Substitutions in a minibinder against a DUF2384 domain-containing protein

The target is a DUF2384 domain-containing protein from unclassified Betaproteobacteria.

Target sequence: MNFDSMPAVLTHPIHADIGGSKVSLARLAELLALPRVPKAERDLPEIVARRVAPEAIYRLIDAGIAARYLEFIIPPRTLSHRKHRGERLTLDESDRAVRAARLLALADTIFGDHTKALVWLSAPASQFAGKSAFELMVSEAGARLVEEALLRVDEGYFA

Starting minibinder sequence: MKEVLEKLLKKLVEKLKKYGVEVKSLEELVPLDGGDYSPAKVEEKIEEAVAKAQKLAYSIKDEEKKIEFLDEINEAQIEALKEYFKELEKQ

Computed backbone of the complex, before any changes:
């Protein structure tokens, strides 16, 4: 018999590591009010370039992200102007909205339960120096730390 | 579990009134099924109450007040969910 189960490697080897995104694309489309589900995460730059509808901000609020954590995306007064004028978010605002949506979708997948994901994202944690994941995601560096922490939770389930 | 749900409902009704949304009783947010406060039922009722309050929030015409109210609903939901899971660990 071959070591390491060569047939299993042939069915799920490096392919699963690269193509096995933990971010639900359907959930991303729902959170960002996209007209269709992206085919892959590599479609996100094009989505940002086309700019996101302001409805996405309300979708993120409804999904449980406090408005104060979304202010880094777009201030409420600016959002009101976008809605009243029928305008889309800017490119920078769209990029930040996609970042927030991606983290929430990842957490939903990893916990398999949106309410558990919300509790985890909102809880102060020592690994985050007493801040919550929601507080950290306001910066690119903080969002990366949150993603790394989420992936460690996922590894613990399957290790 | 009963106390977790009732605390959330009272807070949601209080917030709705603050923002001018008319709510006559706790049961307008979610049916109180005559004493079934099992963990599964309470979690279901929490989700239902939050969804109902969010739906009512969209009747608010002032966008900034609507966002403020939606944020207060989220705070109440997260607080209730934390209490729910804490209570669930005791059972």
């Amino acid at each position: 018999m071959n070591f390491d189960s060569m047939p299993a490697v042939l069915t799920h080897p490096i392919h699963a590591d690269i193509g096995g995104s933990k971010v639900s694309l359907a959930r991303l489309a729902e959170l960002l009010a996209l007209p269709r589900v992206p085919k892959a995460e590599r479609d996100l730059p094009e989505i940002v370039a086309r700019r996101v509808a302001p409805e996405a901000i309300y979708r993120l609020i409804d999904a449980g992200i406090a408005a104060r954590y979304l202010e880094f995306i777009i201030p409420p007064r600016t959002l009101s102007h976008r809605k009243h004028r029928g305008e889309r978010l800017t490119l920078d605002e769209s990029d930040r909205a996609v970042r927030a949506a991606r983290l929430l979708a990842l957490a939903d997948t990893i916990f398999g339960d949106h309410t558990k994901a919300l509790v985890w994202l909102s809880a102060p944690a020592s690994q985050f120096a007493g801040k919550s994941a929601f507080e950290l995601m306001v910066s690119e560096a903080g969002a990366r730390l949150v993603e790394e922490a989420l992936l460690r939770v996922d590894e613990g389930y399957f290790a | 579990m009963k106390e977790v749900l009732e605390k959330l409902l009272k807070k949601l009704v209080e917030k709705l009134k603050k923002y001018g949304v008319e709510v006559k009783s706790l049961e307008e947010l979610v049916p109180l099924d005559g004493g079934d406060y099992s963990p599964a039922k309470v979690e279901e009722k929490i989700e239902e109450a939050v969804a109902k309050a969010q739906k009512l929030a969209y009747s608010i015409k002032d966008e900034e007040k609507k966002i403020e109210f939606l944020d207060e609903i989220n705070e109440a939901q997260i607080e209730a969910l934390k209490e729910y899971f804490k209570e669930l660990e005791k059972q």

All structures and binding outcomes here come from prediction, and none is measured.

The first variant makes Asn74Ala in binder helix 3, where the asparagine hydrogen-bonds to the backbone of target Ile61 and rests against Gly64. The substitution is expected to hurt, so the starting design remains the incumbent, the best design so far. The variant cannot be placed reliably on the target, which suggests that the starting interface depends on that hydrogen bond.

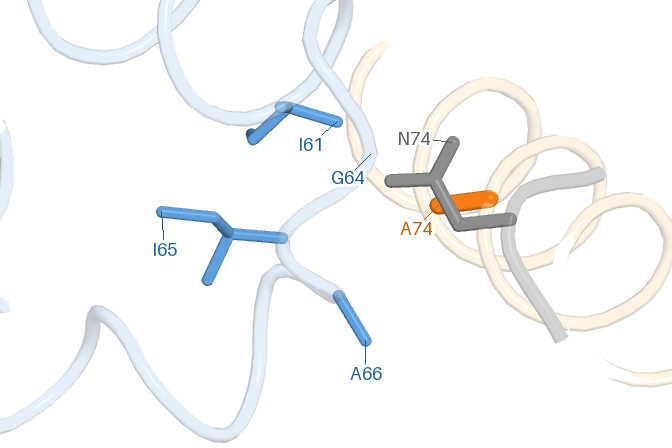
Asn74Ala beside target Ile61, Gly64, Ile65 and Ala66, with the old side chain gray, the new one orange and target residues blue. Only one of the repeated predictions is pictured each time, with dashes for its possible hydrogen bonds; only those that persist from model to model count as bonds in the text.

The next variant combines Lys18Glu in helix 1 with Glu43Lys in helix 2. Lys18 has no steady target contact, while Glu43 hydrogen-bonds to target Thr115 and lies near Asp113. The predicted effect is strongly positive, and both substitutions enter the incumbent. Lys43 forms a salt bridge with target Asp113 and leans on Thr115, and binder Glu75 now packs against target Arg68. Turning repulsion into attraction is the likely reason, since Glu18 makes no lasting contact, though the two substitutions are not tested separately.

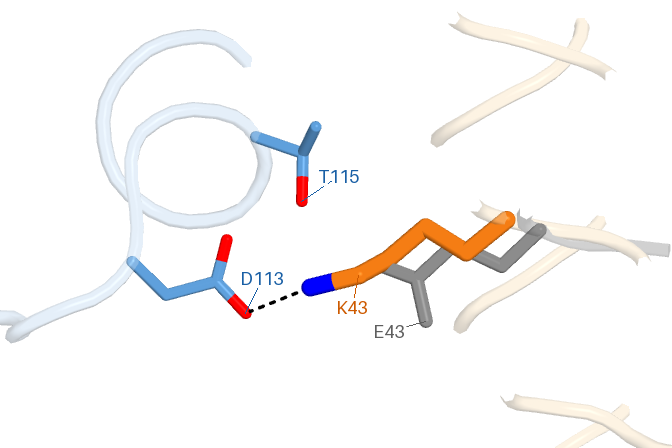
Glu43Lys with target Asp113 and Thr115.

Lys43Gln puts a neutral amide in place of the lysine that pairs with target Asp113 and touches Thr115. This is expected to hurt badly, and Lys43 stays. Glutamine hydrogen-bonds to both target residues, but the salt bridge is gone, as is another between binder Glu64 and target Arg77. Hydrogen bonds alone seem a poor replacement for positive charge here.

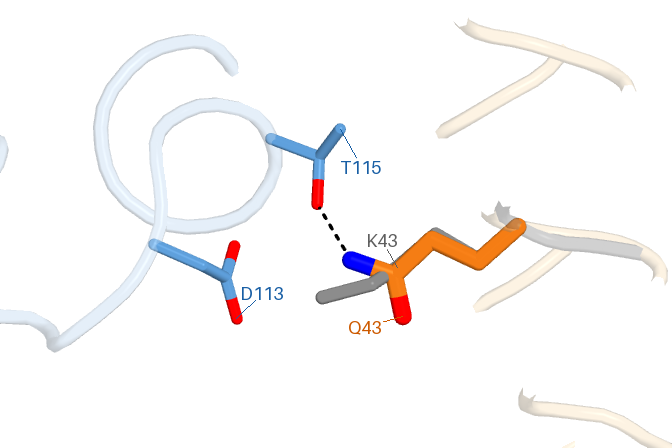
Lys43Gln near target Asp113 and Thr115, with the old binder laid onto the new pose.

Phe85Met, toward the end of helix 3, replaces a ring lying across target Thr115, Lys116 and Val119. The predicted effect is negative. Methionine reaches only Lys116, and binder Leu81 trades its contact with target Val119 for Leu118. A narrow, flexible side chain probably covers this surface less well than a flat ring.

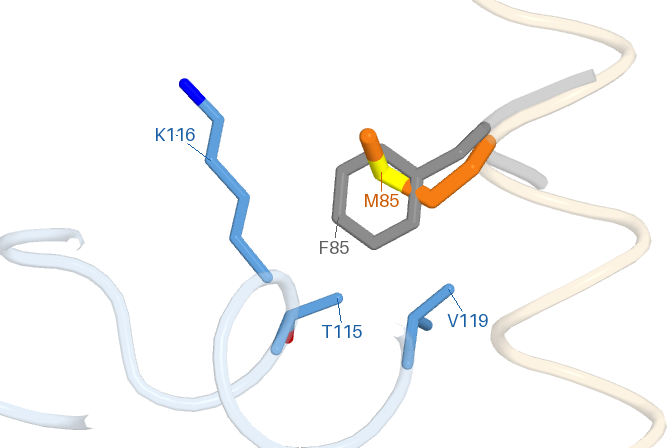
Phe85Met with target Thr115, Lys116 and Val119.

At the other end of helix 3, Glu63Asp shortens a side chain that hydrogen-bonds to target Tyr58, touches Ser80 and forms a salt bridge with Lys83. Predicted binding is essentially unchanged, and the incumbent keeps Glu63. Aspartate gives up the links to Tyr58 and Lys83 but hydrogen-bonds to Ser80. That new bond, together with the retained charge, may make up for the shorter reach.

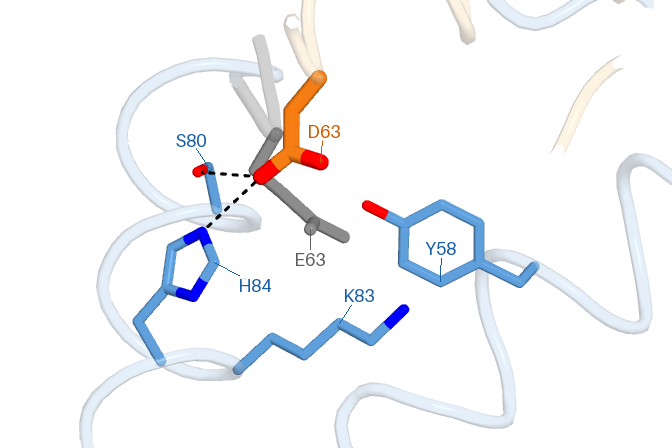
Glu63Asp among target Tyr58, Ser80, Lys83 and His84.

Glu63Lys reverses the charge of the same glutamate, next to target Tyr58, Ser80 and Lys83. The predicted effect is strongly negative. No dependable model of the complex emerges, so there are no new contacts to read, but repulsion from target Lys83 is a plausible cause.

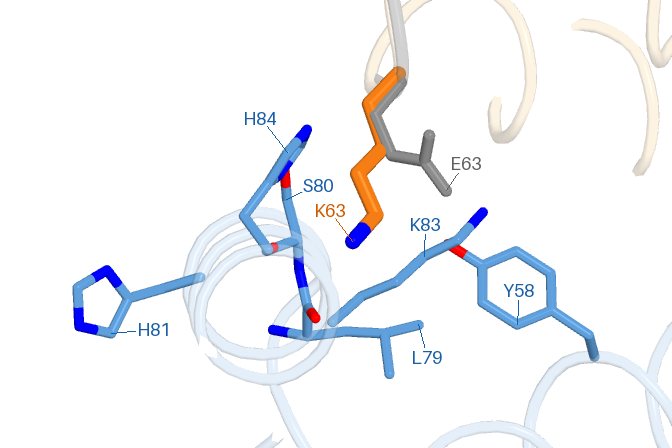
Glu63Lys laid onto the earlier design's pose, near target Tyr58, Ser80, Lys83 and His84.

Phe85Trp enlarges the binder ring that covers target Thr115, Lys116 and Val119. It is expected to hurt, and Phe85 is retained. Like methionine, tryptophan touches only Lys116. The site appears to favor the particular size and shape of phenylalanine over hydrophobic bulk in general.

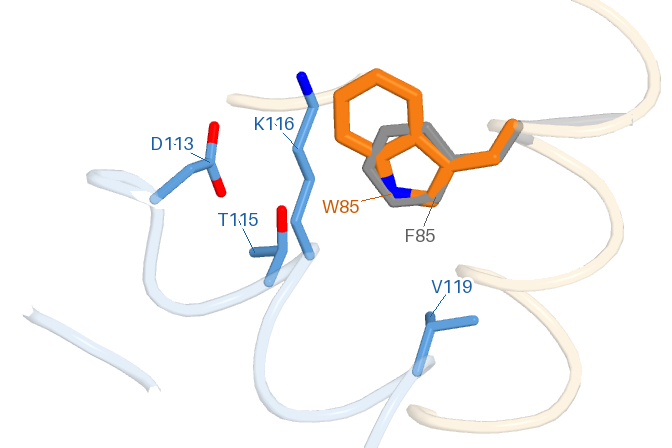
Phe85Trp near target Asp113, Thr115, Lys116 and Val119, with the old binder laid onto the new pose.

One helical turn earlier, Leu81Val alters a residue nestled against target Thr115 and Val119. The predicted effect is large and negative. Valine still touches both, but the distant salt bridges from binder Glu63 to target Lys83 and from binder Glu64 to target Arg77 disappear. Valine is shorter than leucine and less suited to helices, so it may change how the whole helix sits.

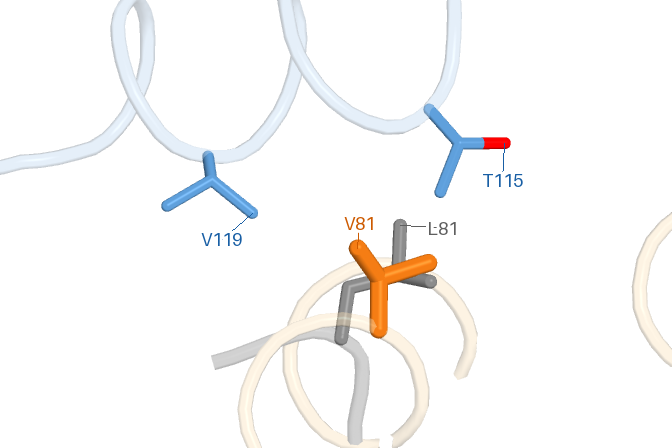
Leu81Val with target Thr115 and Val119.

Ile78Pro falls within helix 3, where isoleucine contacts target Leu118 and Ser122. The substitution is expected to hurt severely. The variant has no trustworthy bound arrangement. Proline lacks the backbone hydrogen needed for helical bonding and probably distorts the helix that supplies most of the interface.

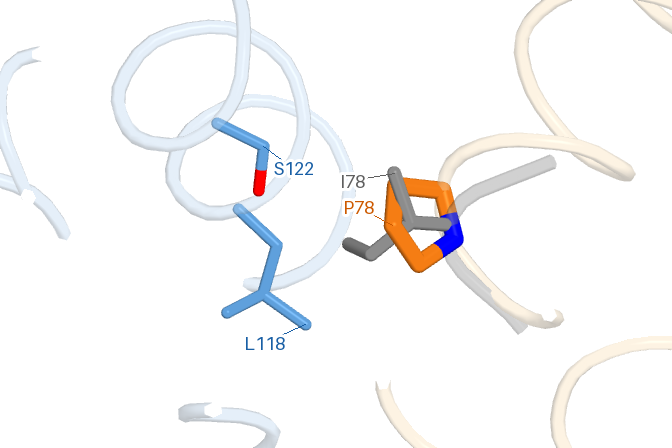
Ile78Pro with target Leu118 and Ser122.

Lys43Arg and Tyr58Phe come together in helix 2. Lys43 pairs with target Asp113 and touches Thr115, while binder Tyr58 only grazes target Asp62. Their joint predicted effect is strongly negative, and neither is kept. Arginine preserves the salt bridge and hydrogen-bonds to Thr115, Phe58 has no stable contact, and binder Asn74, Glu75 and Ile78 each lose an interaction. Either the bulkier cation or the missing hydroxyl could be responsible.

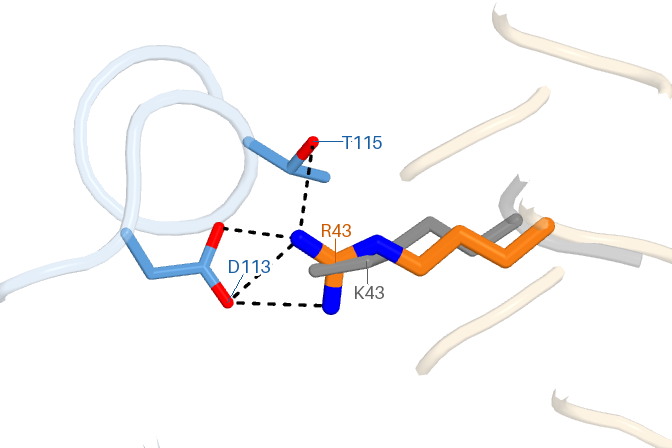
Lys43Arg with target Asp113 and Thr115.

Another variant joins Lys66Arg and Asp71Val in helix 3. Lys66 sits near the like charge of target Lys83. Asp71 touches target Ala66 and Ala67, hydrogen-bonds to the Ala67 backbone and forms a salt bridge with Arg68. The pair is expected to hurt considerably. Arg66 has no steady partner, Val71 rests on target Ala67 and Leu70, and binder Glu75 also loses its salt bridge to target Arg68. The lost polar contacts may explain the result, although neither substitution is isolated.

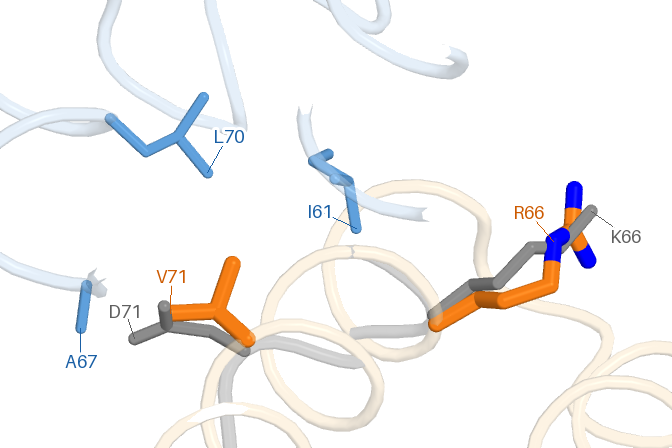
Asp71Val and Lys66Arg with target Ile61, Ala67 and Leu70, the old binder laid onto the new pose.

Gln77Arg changes a helix 3 residue that only brushes target Gly64 and Leu118. The predicted effect is positive, and this variant becomes the incumbent. Arginine hydrogen-bonds to the backbone of target Asp62 and Ala63 and lies against Leu118. Its long reach and hydrogen-bond donors suit exposed carbonyls, which apparently outweighs losses elsewhere, including the salt bridge from binder Asp71 to target Arg68.

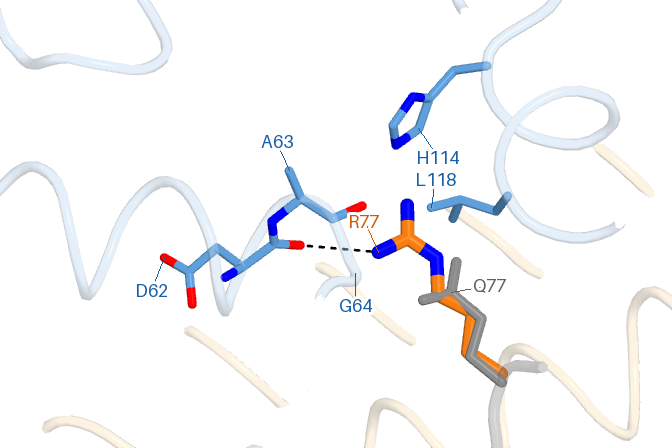
Gln77Arg among target Asp62, Ala63, Gly64, His114 and Leu118.

Ile78Asn puts a polar side chain where the incumbent's isoleucine packs against target Leu118. It is expected to hurt greatly. Asparagine finds no lasting contact, and binder Asn74 and Lys82 lose interactions with target Ile65 and Val119, respectively. Taken with the proline result, this points to a need for a hydrophobic residue compatible with a helix.

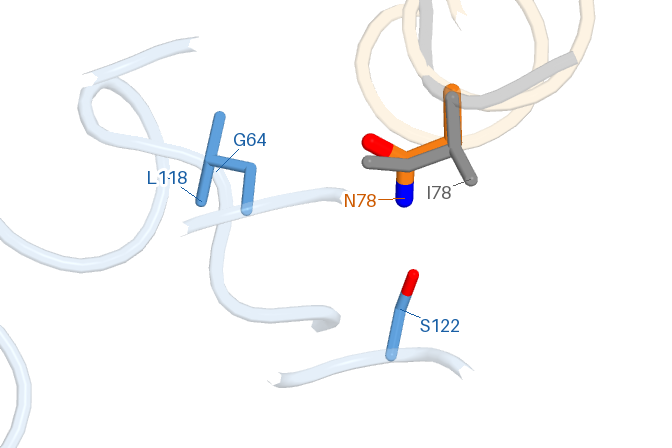
Ile78Asn with target Gly64, Leu118 and Ser122.

Asp71Ser replaces the aspartate that touches target Ala66 and Ala67 and bonds to the latter's backbone. The predicted effect is about neutral, so the incumbent stands. Serine touches Ala67 without the hydrogen bond, while binder Ile67 gains contact with target Leu79. The gain and loss may roughly cancel.

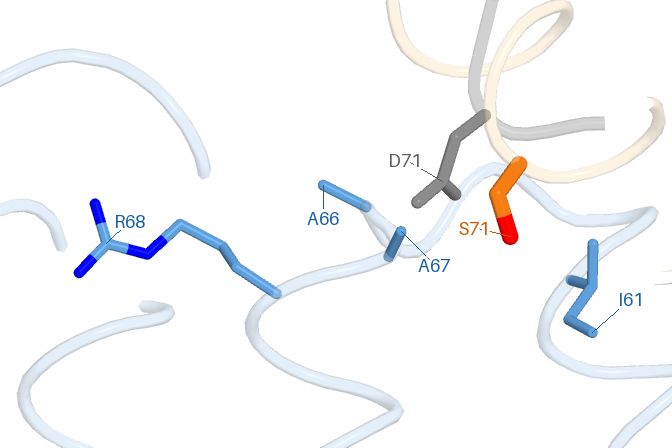
Asp71Ser with target Ile61, Ala66, Ala67 and Arg68.

Asn74Ala is now made on the current incumbent, where the asparagine bonds to the backbone of target Ile61 and Ile65 and touches Gly64. This time it is expected to help, and it is carried forward. Alanine fits against target Gly64 and Ala66, and binder Lys43, Glu63 and Ile67 gain contacts. The same substitution was unfavorable in the starting design. With binder Lys43 and Arg77 now providing anchors, the asparagine's bonds may be dispensable, letting a small, helix-favoring residue settle closely.

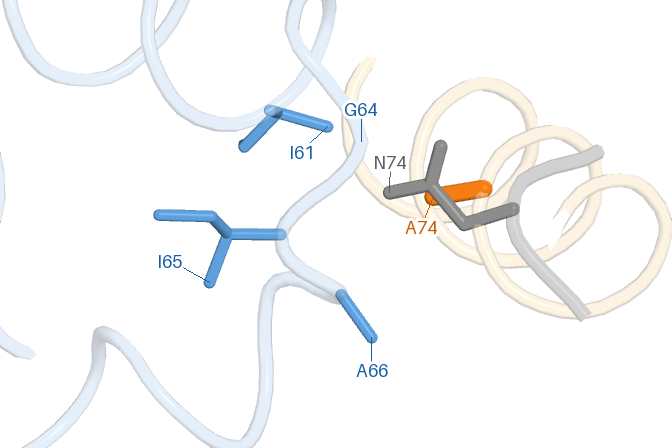
Asn74Ala with target Ile61, Gly64, Ile65 and Ala66.

Asp71Ser returns on the incumbent carrying Ala74, with the aspartate still touching target Ala66 and Ala67 and bonded to the Ala67 backbone. The predicted effect is positive, and Ser71 joins the incumbent. Serine now makes the backbone hydrogen bond itself, and binder Glu75 gains contact with target Ala66. Only Asn74Ala distinguishes this from the earlier serine variant, so the smaller neighbor may bring the short hydroxyl side chain within reach.

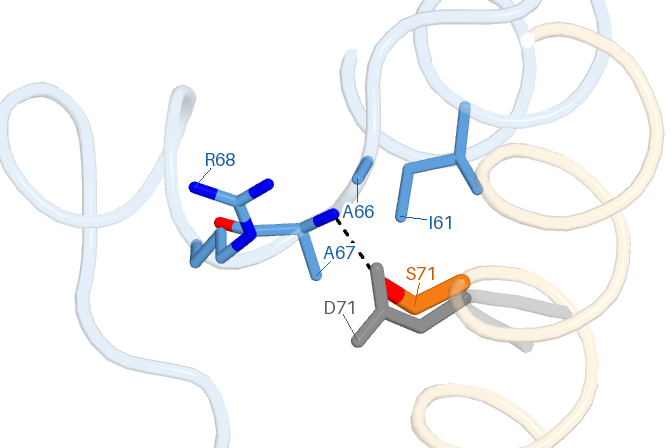
Asp71Ser beside target Ile61, Ala66, Ala67 and Arg68.

Glu47Asp in helix 2 is paired with Glu63Leu in helix 3. Glu47 rests on target Thr115, while Glu63 hydrogen-bonds to target Tyr58, touches Ser80 and pairs with Lys83. Together they are expected to hurt substantially. Asp47 hardly reaches Thr115, and Leu63 lies against target Lys83 and His84 with no polar bonds. Losing the charge at position 63 is a reasonable explanation, but the shortening at 47 may contribute.

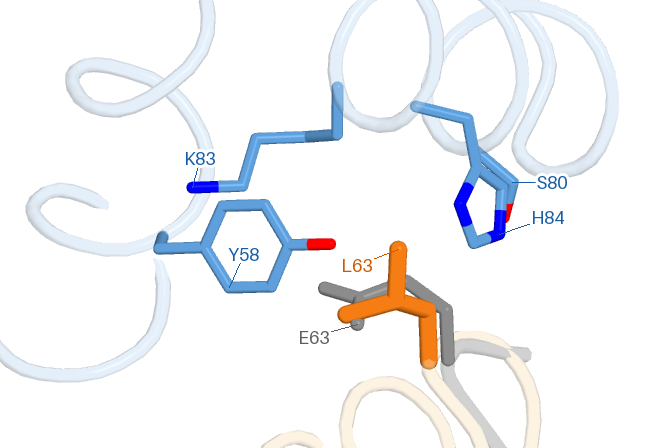
Glu63Leu among target Tyr58, Ser80, Lys83 and His84.

Lys82Met removes the charge from a helix 3 residue lying against target Val119 and Ser122. Little change is predicted, and Lys82 stays. Methionine keeps both contacts and adds target Ala123, suggesting that the position works through its long nonpolar stem more than its charge.

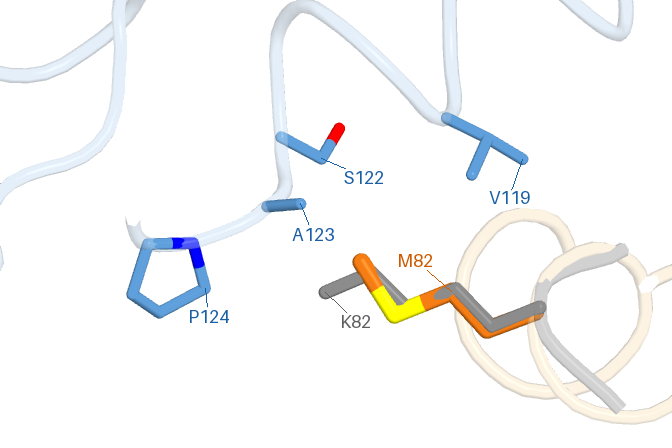
Lys82Met with target Val119, Ser122, Ala123 and Pro124.

The best design overall carries Lys18Glu, Glu43Lys, Asp71Ser, Asn74Ala and Gln77Arg. Its interface is modelled with confidence, and its predicted binding is far better than that of the starting design.

Final sequence: MKEVLEKLLKKLVEKLKEYGVEVKSLEELVPLDGGDYSPAKVKEKIEEAVAKAQKLAYSIKDEEKKIEFLSEIAEARIEALKEYFKELEKQ

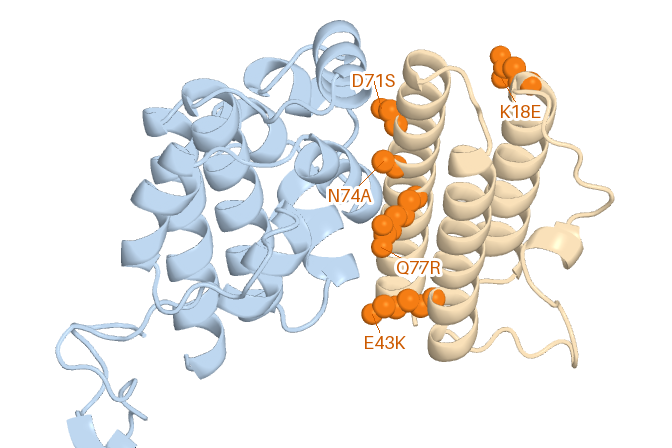
The whole final complex, with the target pale blue, the binder pale orange and side chains that differ from the start as orange spheres.

The predictions favor a binder that lays helix 3 along the target, supported by helix 2, with complementary charges at both ends of the interface. Binder position 43 does best with lysine facing target Asp113. Position 63 suits glutamate or aspartate near target Ser80 and Lys83. Against the target helix spanning Thr115 to Ser122, the preferred hydrophobic residues are binder Ile78, Leu81 and Phe85, while position 82 accepts lysine or methionine.

In the middle, the predictions favor engaging the target's backbone from Asp62 to Ala67. Binder Arg77 and Ser71 supply hydrogen bonds, and Ala74 fits closely between them. The small residues depend on context: Ala74 is favored only in the design that already has Lys43 and Arg77, and Ser71 only alongside Ala74.

The models argue against like charges at binder positions 43 and 63, glutamine at 43, proline or asparagine at 78, valine at 81, and methionine or tryptophan at 85. Hydrophobic replacements at 63 and 71 also look unfavorable, although that evidence comes only from paired substitutions.